The target is Mini-ribonuclease 3, a bacterial protein (the sequence may be one domain of it): MEQGLNEFIRKQFALEKQDIRSYSPLTLAFIGDGVFDLIVRTVIVGEGNTKPSMLHGHSAHFVKATAQSKMMECLETLLTEEEESYYRRGRNAKSKTTAKNASVIDYRRATGLETLMGYLYLTGQLERAIELTRKGLEYYGK
The starting binder, an 80-residue miniprotein: GMTLKEFLEEFAEKYKDENAEVEKAFSLAANMFSDYGLDEDDDEEYLYDVYEDVEDFLSELPEDIREEFMSELYEFLKSQ

Co-folded model of the target and the binder:
Amino acid sequence: MEQGLNEFIRKQFALEKQDIRSYSPLTLAFIGDGVFDLIVRTVIVGEGNTKPSMLHGHSAHFVKATAQSKMMECLETLLTEEEESYYRRGRNAKSKTTAKNASVIDYRRATGLETLMGYLYLTGQLERAIELTRKGLEYYGK
Amino acid sequence: GMTLKEFLEEFAEKYKDENAEVEKAFSLAANMFSDYGLDEDDDEEYLYDVYEDVEDFLSELPEDIREEFMSELYEFLKSQ
Repeated sequence: MEQGLNEFIRKQFALEKQDIRSYSPLTLAFIGDGVFDLIVRTVIVGEGNTKPSMLHGHSAHFVKATAQSKMMECLETLLTEEEESYYRRGRNAKSKTTAKNASVIDYRRATGLETLMGYLYLTGQLERAIELTRKGLEYYGK
Repeated sequence: GMTLKEFLEEFAEKYKDENAEVEKAFSLAANMFSDYGLDEDDDEEYLYDVYEDVEDFLSELPEDIREEFMSELYEFLKSQ
């Protein structure tokens, strides 16, 4: 069986396995931001070569808090009970980071999505994270 | 004032030498809810969300311990 990215990284750096419940929602959002960004950038680059300035603008359009909040309108109906719990905890955590041109509600929903992405990645569910991202991007208009 | 994380850590310490599984549950909760800041301006709706999230996270505690804790959590949140 092919090992996932998370497992490969942990082995290369000799990291001990941690109980997923020991991570706070904002810690999960920290890594989930990177996971979501990687997926989006992979899609954008996969559409073909282009100018770097266009790549940055294009990726920012899809990873900003208002875009993530909009995607959650679709995704909220697709979550399992466990997935919904992590989204909710991320949404209810109080982040010190502010997003440009986003309401408090949009910012909290975006943080919830990132928390969910972090949970899925760290629990070996990257394929699920990619599936949810694809559905959210389609809903948002990609 | 005492943070939600510190409140949960006190319960973990209460069970340290009495029930390792209960101690672990409260320690994990302290980590999970360390980002749940409690401000004087938090409305009743947010405090209820905190209560529910903690209850959900601790749903597998022995019933007598969970009921006692949730009652104390309610009073703690109301005192904020």
All the structures here are computer models, and every verdict on binding is a prediction read from how good the modelled interface looks, not a lab measurement.

Trial 1 paired two replacements, S34->L and F57->Q. Put simply, the pair was predicted to make this binder stick to the target far less tightly, so the starting design stayed the working design. S34 is a loop residue that only brushed the target's S24. F57, on the binder's third helix, lay against the target's R21. The double variant gave no trustworthy placement on the target, so there are no new contacts to read. Swapping an aromatic ring for a polar amide probably cost nonpolar contact at 57, but S34->L changed too, and the blame can't be divided.

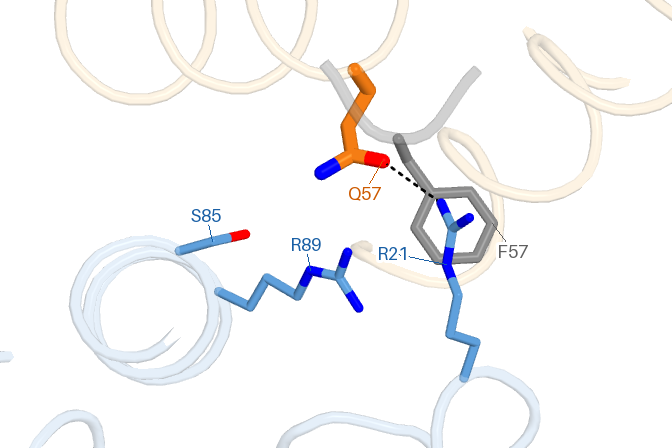
Close-up of F57->Q on the binder, with the old side chain in gray, the new one in orange and target residues R21, S85 and R89 in blue. Only one of the repeated predictions is pictured each time, with dashes for its possible hydrogen bonds; only those that persist from model to model count as bonds in the text.

Trial 2 was a single replacement, D49->E, on helix 3. Variant D49->E on the binder: predicted affinity increased relative to the working design, and E49 was carried forward. D49 had made only light contact with the target's N92. E49 still touched N92 lightly and now reached the target's R91 as well. Both side chains are negative, but glutamate is one carbon longer, which may be what let it approach a positive arginine. Since nothing else changed, the gain belongs to this replacement.

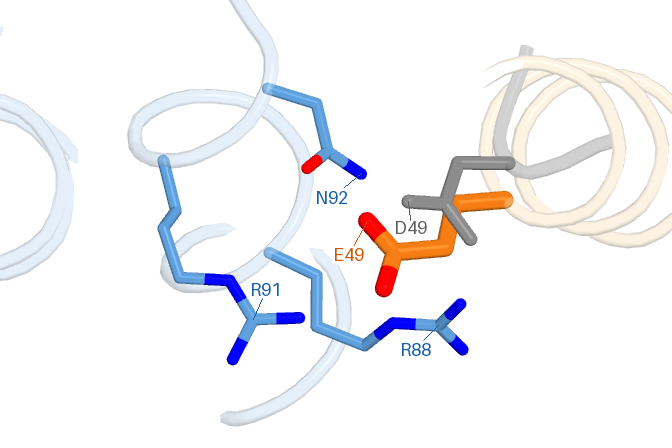
Close-up of D49->E on the binder, with target residues R88, R91 and N92.

Trial 3 was another single replacement, Y46->D, also on helix 3. For the Y46->D variant, we'd expect binding to be far weaker than the working design's, so Y46 stayed. Its side chain had hydrogen-bonded to the backbone of the target's N92 while its ring lay against N92 and K94. The aspartate version had no reliable modelled pose. Aspartate could in principle attract K94, but it is small and has no ring, so the likely problem is the lost aromatic surface.

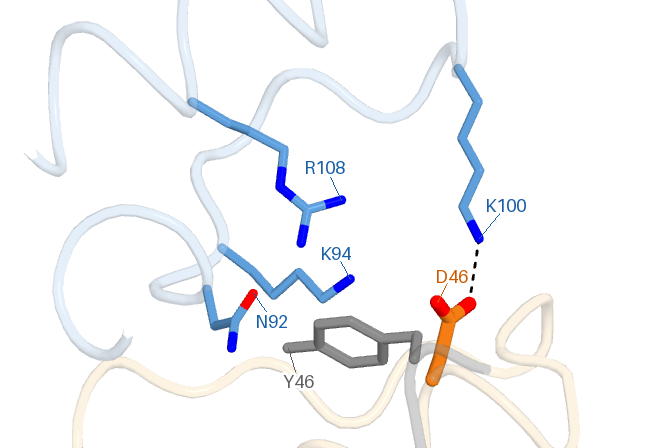
Close-up of Y46->D on the binder, with target residues N92, K94, K100 and R108.

Trial 4 combined A25->L on helix 2 with G37->S in the loop. The double form of the binder was predicted to grip the target more tightly, and both replacements joined the working design. A25 had no steady contact with the target, while L25 lightly touched R21. G37 had made a backbone hydrogen bond to the target's K94; S37 was modelled resting against K94 instead. A larger nonpolar side chain at 25 may have added a little contact, but the trial doesn't show which replacement mattered.

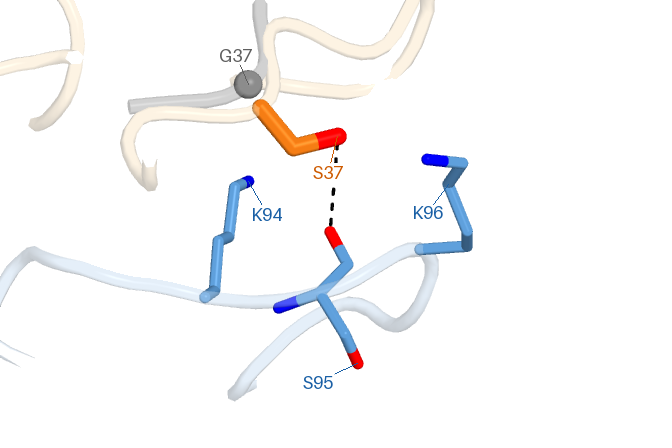
Close-up of G37->S on the binder, with target residues K94, S95 and K96.

Trial 5 put L25->Y together with F57->L. The paired change seemed to hurt badly in the predictions, and neither replacement was kept. Before it, L25 only grazed the target's R21, while F57 was pressed against both R21 and R89. Afterwards the model couldn't settle on a believable pose. Leucine is nonpolar like phenylalanine but has no ring, so the flat aromatic surface may matter at 57. The new tyrosine at 25 could equally be at fault.

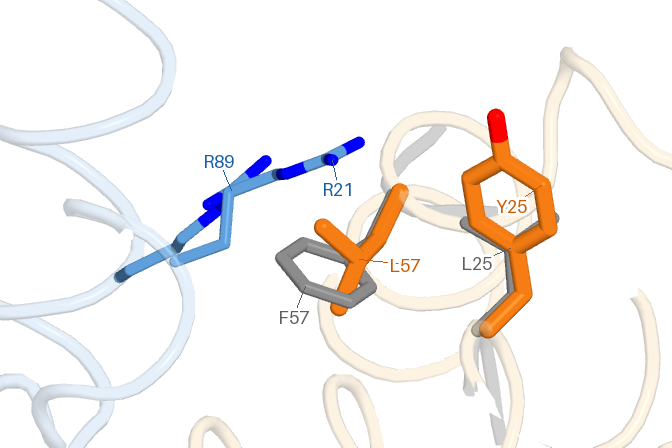
Close-up of F57->L and L25->Y on the binder, with target residues R21 and R89.

Trial 6 tried E49->K with F57->Y. E49->K plus F57->Y: a worse binder, by prediction, so E49 and F57 remained. K49 packed against the target's N92 but no longer touched R91. Y57 kept its contact with R89 and gained a side-chain hydrogen bond to the backbone of R21. Elsewhere, the binder's L28, N31 and M32 lost contacts with D19, S22 and R21 respectively. The likeliest cost is charge: lysine puts a positive group among the target's arginines. The tyrosine's share is unknown.

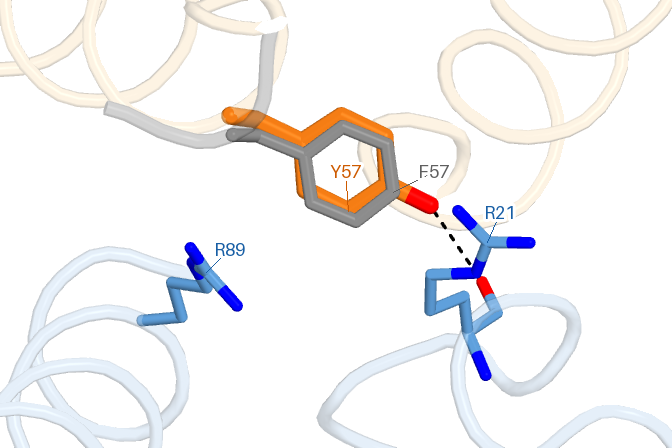
Close-up of F57->Y on the binder, with target residues R21 and R89.

Trial 7 brought in E23->A on helix 2 and L38->F in the loop. Put simply, the two together were predicted to make this binder stick to the target more tightly, and both were carried forward. Position 23 had no steady contact before or after. L38 had none either, but F38 lightly touched the target's K94. The binder's E49 also now formed a salt bridge with R91, while a few contacts made by L28, D35 and D56 disappeared. The new bridge pairs opposite charges and may have helped, though why these two replacements would bring it about isn't clear from the contacts.

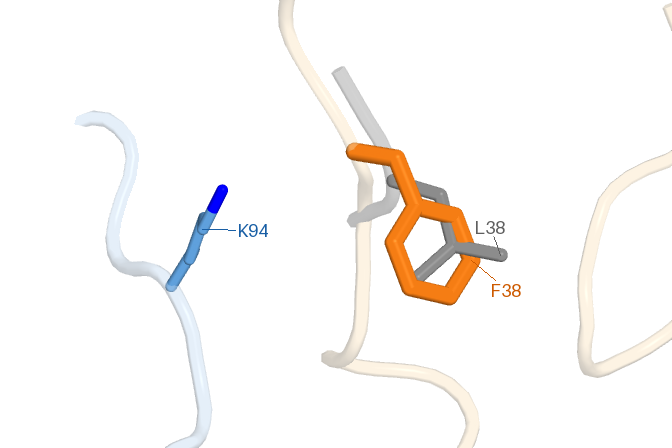
Close-up of L38->F on the binder, with target residue K94.

Trial 8 made two loop replacements, D35->N and F38->Y. Variant D35->N with F38->Y on the binder: predicted affinity decreased relative to the working design, which stayed as it was. D35's side chain had hydrogen-bonded to the target's S24 and to the backbone of L26. N35 lost both bonds, though it still packed on L26 and kept the backbone pairing with K94. Y38 lost the light touch on K94 that F38 had. Asparagine is about the same size as aspartate but uncharged, so the missing negative charge is a reasonable suspect.

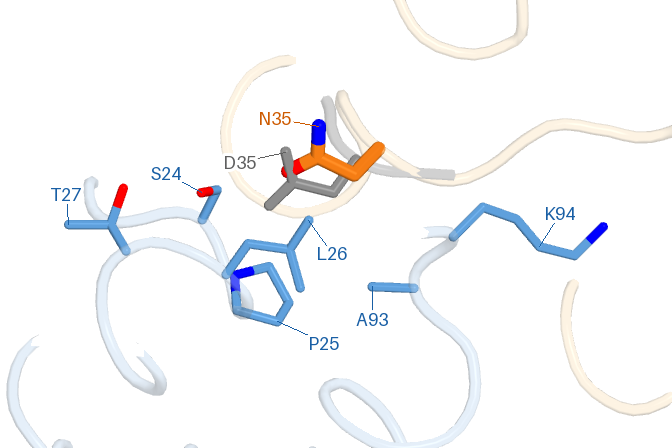
Close-up of D35->N on the binder, with target residues S24, P25, L26, T27, A93 and K94.

Trial 9 tested M32->R on helix 2 with D42->E in the loop. For this double variant, we'd expect binding to be far weaker than the working design's, and M32 and D42 stayed. M32 had nestled among the target's R21, P25, Y86 and R89, and D42 had bridged to K94. No dependable pose came back. Arginine would bring a positive charge close to two target arginines, where repulsion is likely. D42->E keeps the negative charge, but its effect wasn't isolated.

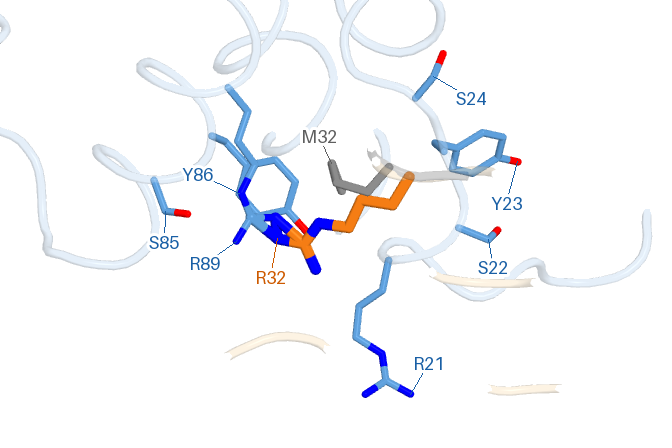
Close-up of M32->R on the binder, with target residues R21, S22, Y23, S24, S85, Y86 and R89.

Trial 10 replaced two acids, D42->L and D56->F. The double form was predicted to grip the target far less tightly, and neither replacement was kept. L42 lost the salt bridge to the target's K94 and had no steady contact in its place. F56 packed on E81 and S85, but D56's hydrogen bond to S85 and salt bridge to R89 were gone. The binder's D39 also lost its bridge to K94. Nonpolar side chains can't pair with lysine or arginine, which probably explains much of the drop.

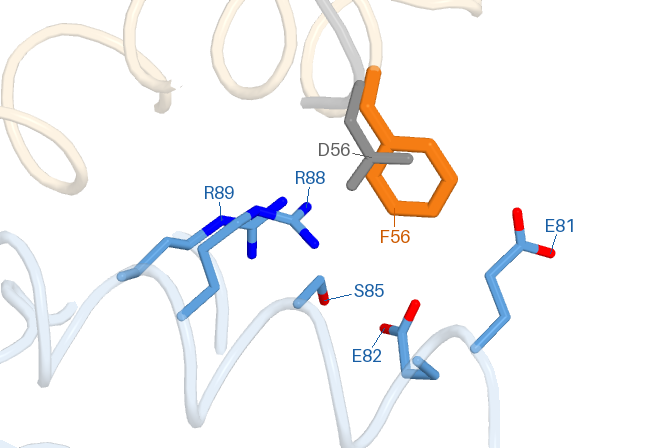
Close-up of D56->F on the binder, with target residues E81, E82, S85, R88 and R89.

Trial 11 combined N31->V on helix 2 with S34->T in the loop. The combined change seemed to help, again by prediction, and both replacements entered the working design. Their own contacts hardly moved: position 31 still packed on the target's S22, and position 34 still grazed S24. The differences lay elsewhere. D35 lost its side-chain hydrogen bonds to S24 and the backbone of L26, while E49 gained hydrogen bonds to R88 and N92, and the binder's E52 formed a salt bridge with R88. The local contacts don't explain the gain.

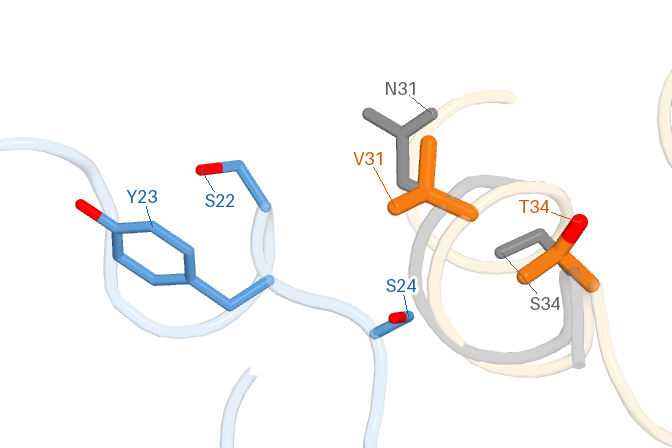
Close-up of N31->V and S34->T on the binder, with target residues S22, Y23 and S24.

Trial 12 returned to the loop with D35->N and Y36->D. D35->N plus Y36->D: a much worse binder, according to the prediction, so D35 and Y36 stayed. Y36's side chain had hydrogen-bonded to the backbone of the target's R89, and its ring had packed on N92 and A93. The double variant had no pose worth trusting. Losing the ring is a plausible cause, but D35->N came along with it.

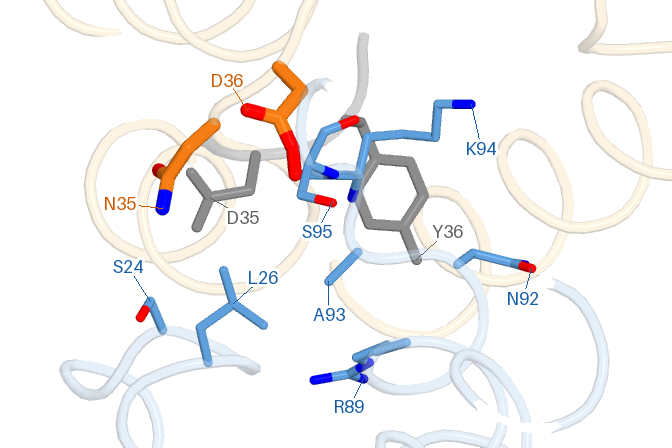
Close-up of D35->N and Y36->D on the binder, with target residues S24, L26, R89, N92, A93, K94 and S95.

Trial 13 paired V31->S with Y36->W. Put simply, these two were predicted to make this binder stick to the target far less tightly, and neither was adopted. S31 still packed on the target's S22. W36 kept N92 and A93 and added P25, but lost the hydrogen bond to the backbone of R89. Several loop contacts with K94 went too, including D39's salt bridge. Tryptophan is aromatic but bulkier than tyrosine, so it may have disturbed the loop.

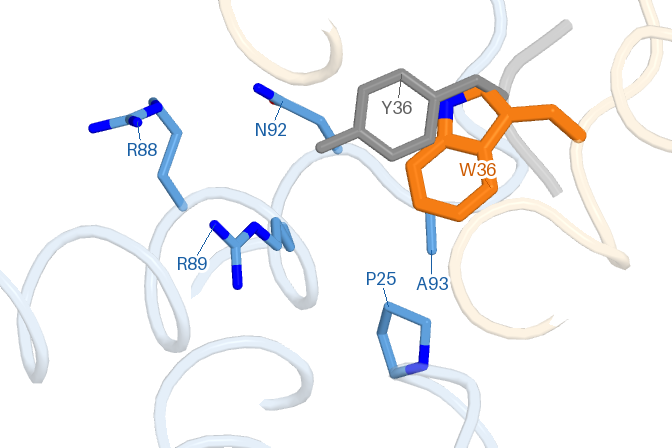
Close-up of Y36->W on the binder, with target residues P25, R88, R89, N92 and A93.

Trial 14 tried L28->F on helix 2 with E49->T on helix 3. Variant L28->F with E49->T on the binder: predicted affinity decreased relative to the working design, and both originals stayed. F28 kept its contacts with the target's R21 and S22 and added D19. T49 still packed on N92 but lost the salt bridge to R91 and the hydrogen bonds to N92 and R88. Y46 also let go of N92. Threonine has no charge to offer an arginine, which probably outweighed the extra contact at 28.

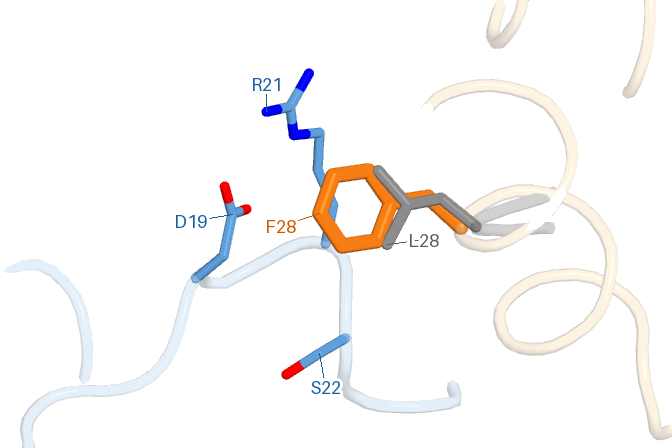
Close-up of L28->F on the binder, with target residues D19, R21 and S22.

Trial 15 combined L28->V with D35->N. For this variant, we'd expect binding to be far weaker than the working design's, so nothing was carried forward. V28 still packed on the target's R21 but lost S22, as might be expected of a smaller side chain. N35 kept its contacts and even added A93. Y36 and E49 each lost a hydrogen bond to the target. Those losses seem modest for so large a predicted drop, so the contacts explain it only in part.

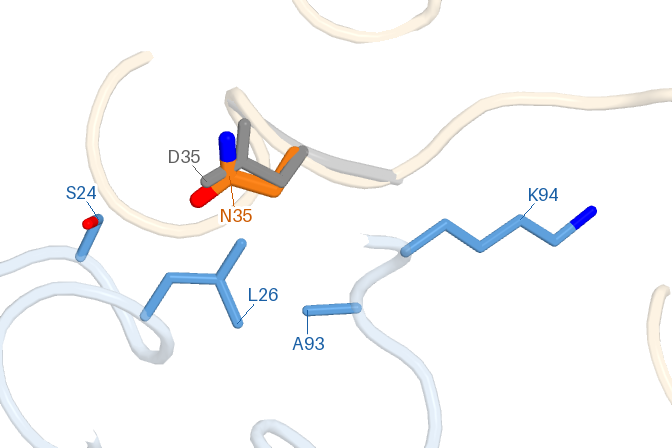
Close-up of D35->N on the binder, with target residues S24, L26, A93 and K94.

Trial 16 put V31->T together with D56->L. The double form of the binder was predicted to grip the target less tightly, and the working design stood. T31 packed on the target's S22 just as V31 had. L56 only brushed S85, losing both the hydrogen bond there and the salt bridge to R89. Y36 lost its hydrogen bond to the backbone of R89 as well. An uncharged side chain at 56 can't pair with that arginine, which is the likeliest reason.

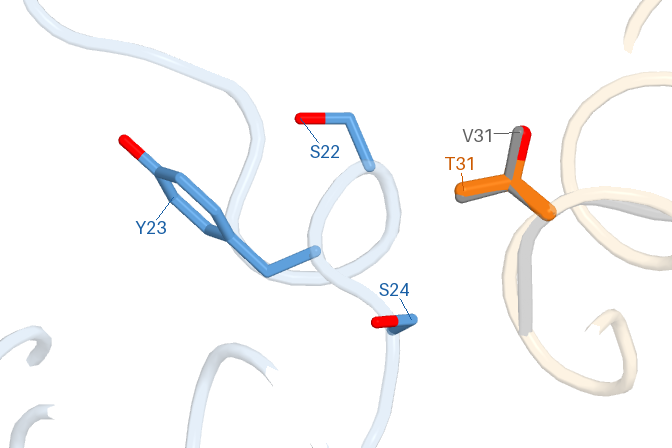
Close-up of V31->T on the binder, with target residues S22, Y23 and S24.

The best design overall was therefore the one that came out of trial 11, carrying E23->A, A25->L, N31->V, S34->T, G37->S, L38->F and D49->E, and it was predicted to bind far better than the start: GMTLKEFLEEFAEKYKDENAEVAKLFSLAAVMFTDYSFDEDDDEEYLYEVYEDVEDFLSELPEDIREEFMSELYEFLKSQ

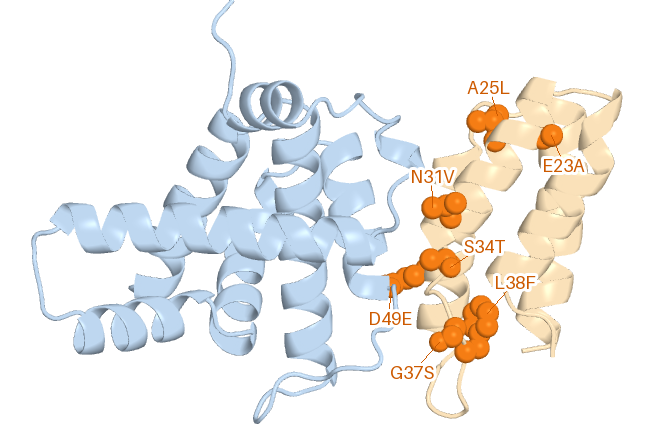
The whole final complex, with the target in pale blue, the binder in pale orange and the side chains that differ from the start as orange spheres.

What does this target want from a binder? Its site is rich in positive charge, with R21, R88, R89, R91 and K94 all in play, and the predictions favor well-placed acids facing it. Position 49 is the clearest case: glutamate beat aspartate on its own, and lysine and threonine both appeared in weaker pairs. Keep aspartate at 35, 42 and 56 too. Every pair that replaced one of them did worse, although no trial isolated any of the three.

The predictions also favor aromatic rings at a few spots. Y46 is the firmest, since swapping it for aspartate alone was enough for a large predicted loss. Tyrosine at 36 looks better than aspartate or tryptophan, and phenylalanine at 57 better than glutamine, leucine or tyrosine, but those comparisons all came with a second replacement. On helix 2, keep M32 and L28 as nonpolar contacts around R21. Valine at 31 was in a winning pair and its serine and threonine versions in losing ones, though all three touched S22 alike.

What to avoid is positive charge facing the arginines, as in the pairs with K49 or R32, and uncharged replacements for the acids that bridge to them or to K94. Contact alone isn't a safe guide either: W36 and F28 each touched an extra target residue, and their pairs were still predicted to bind less well.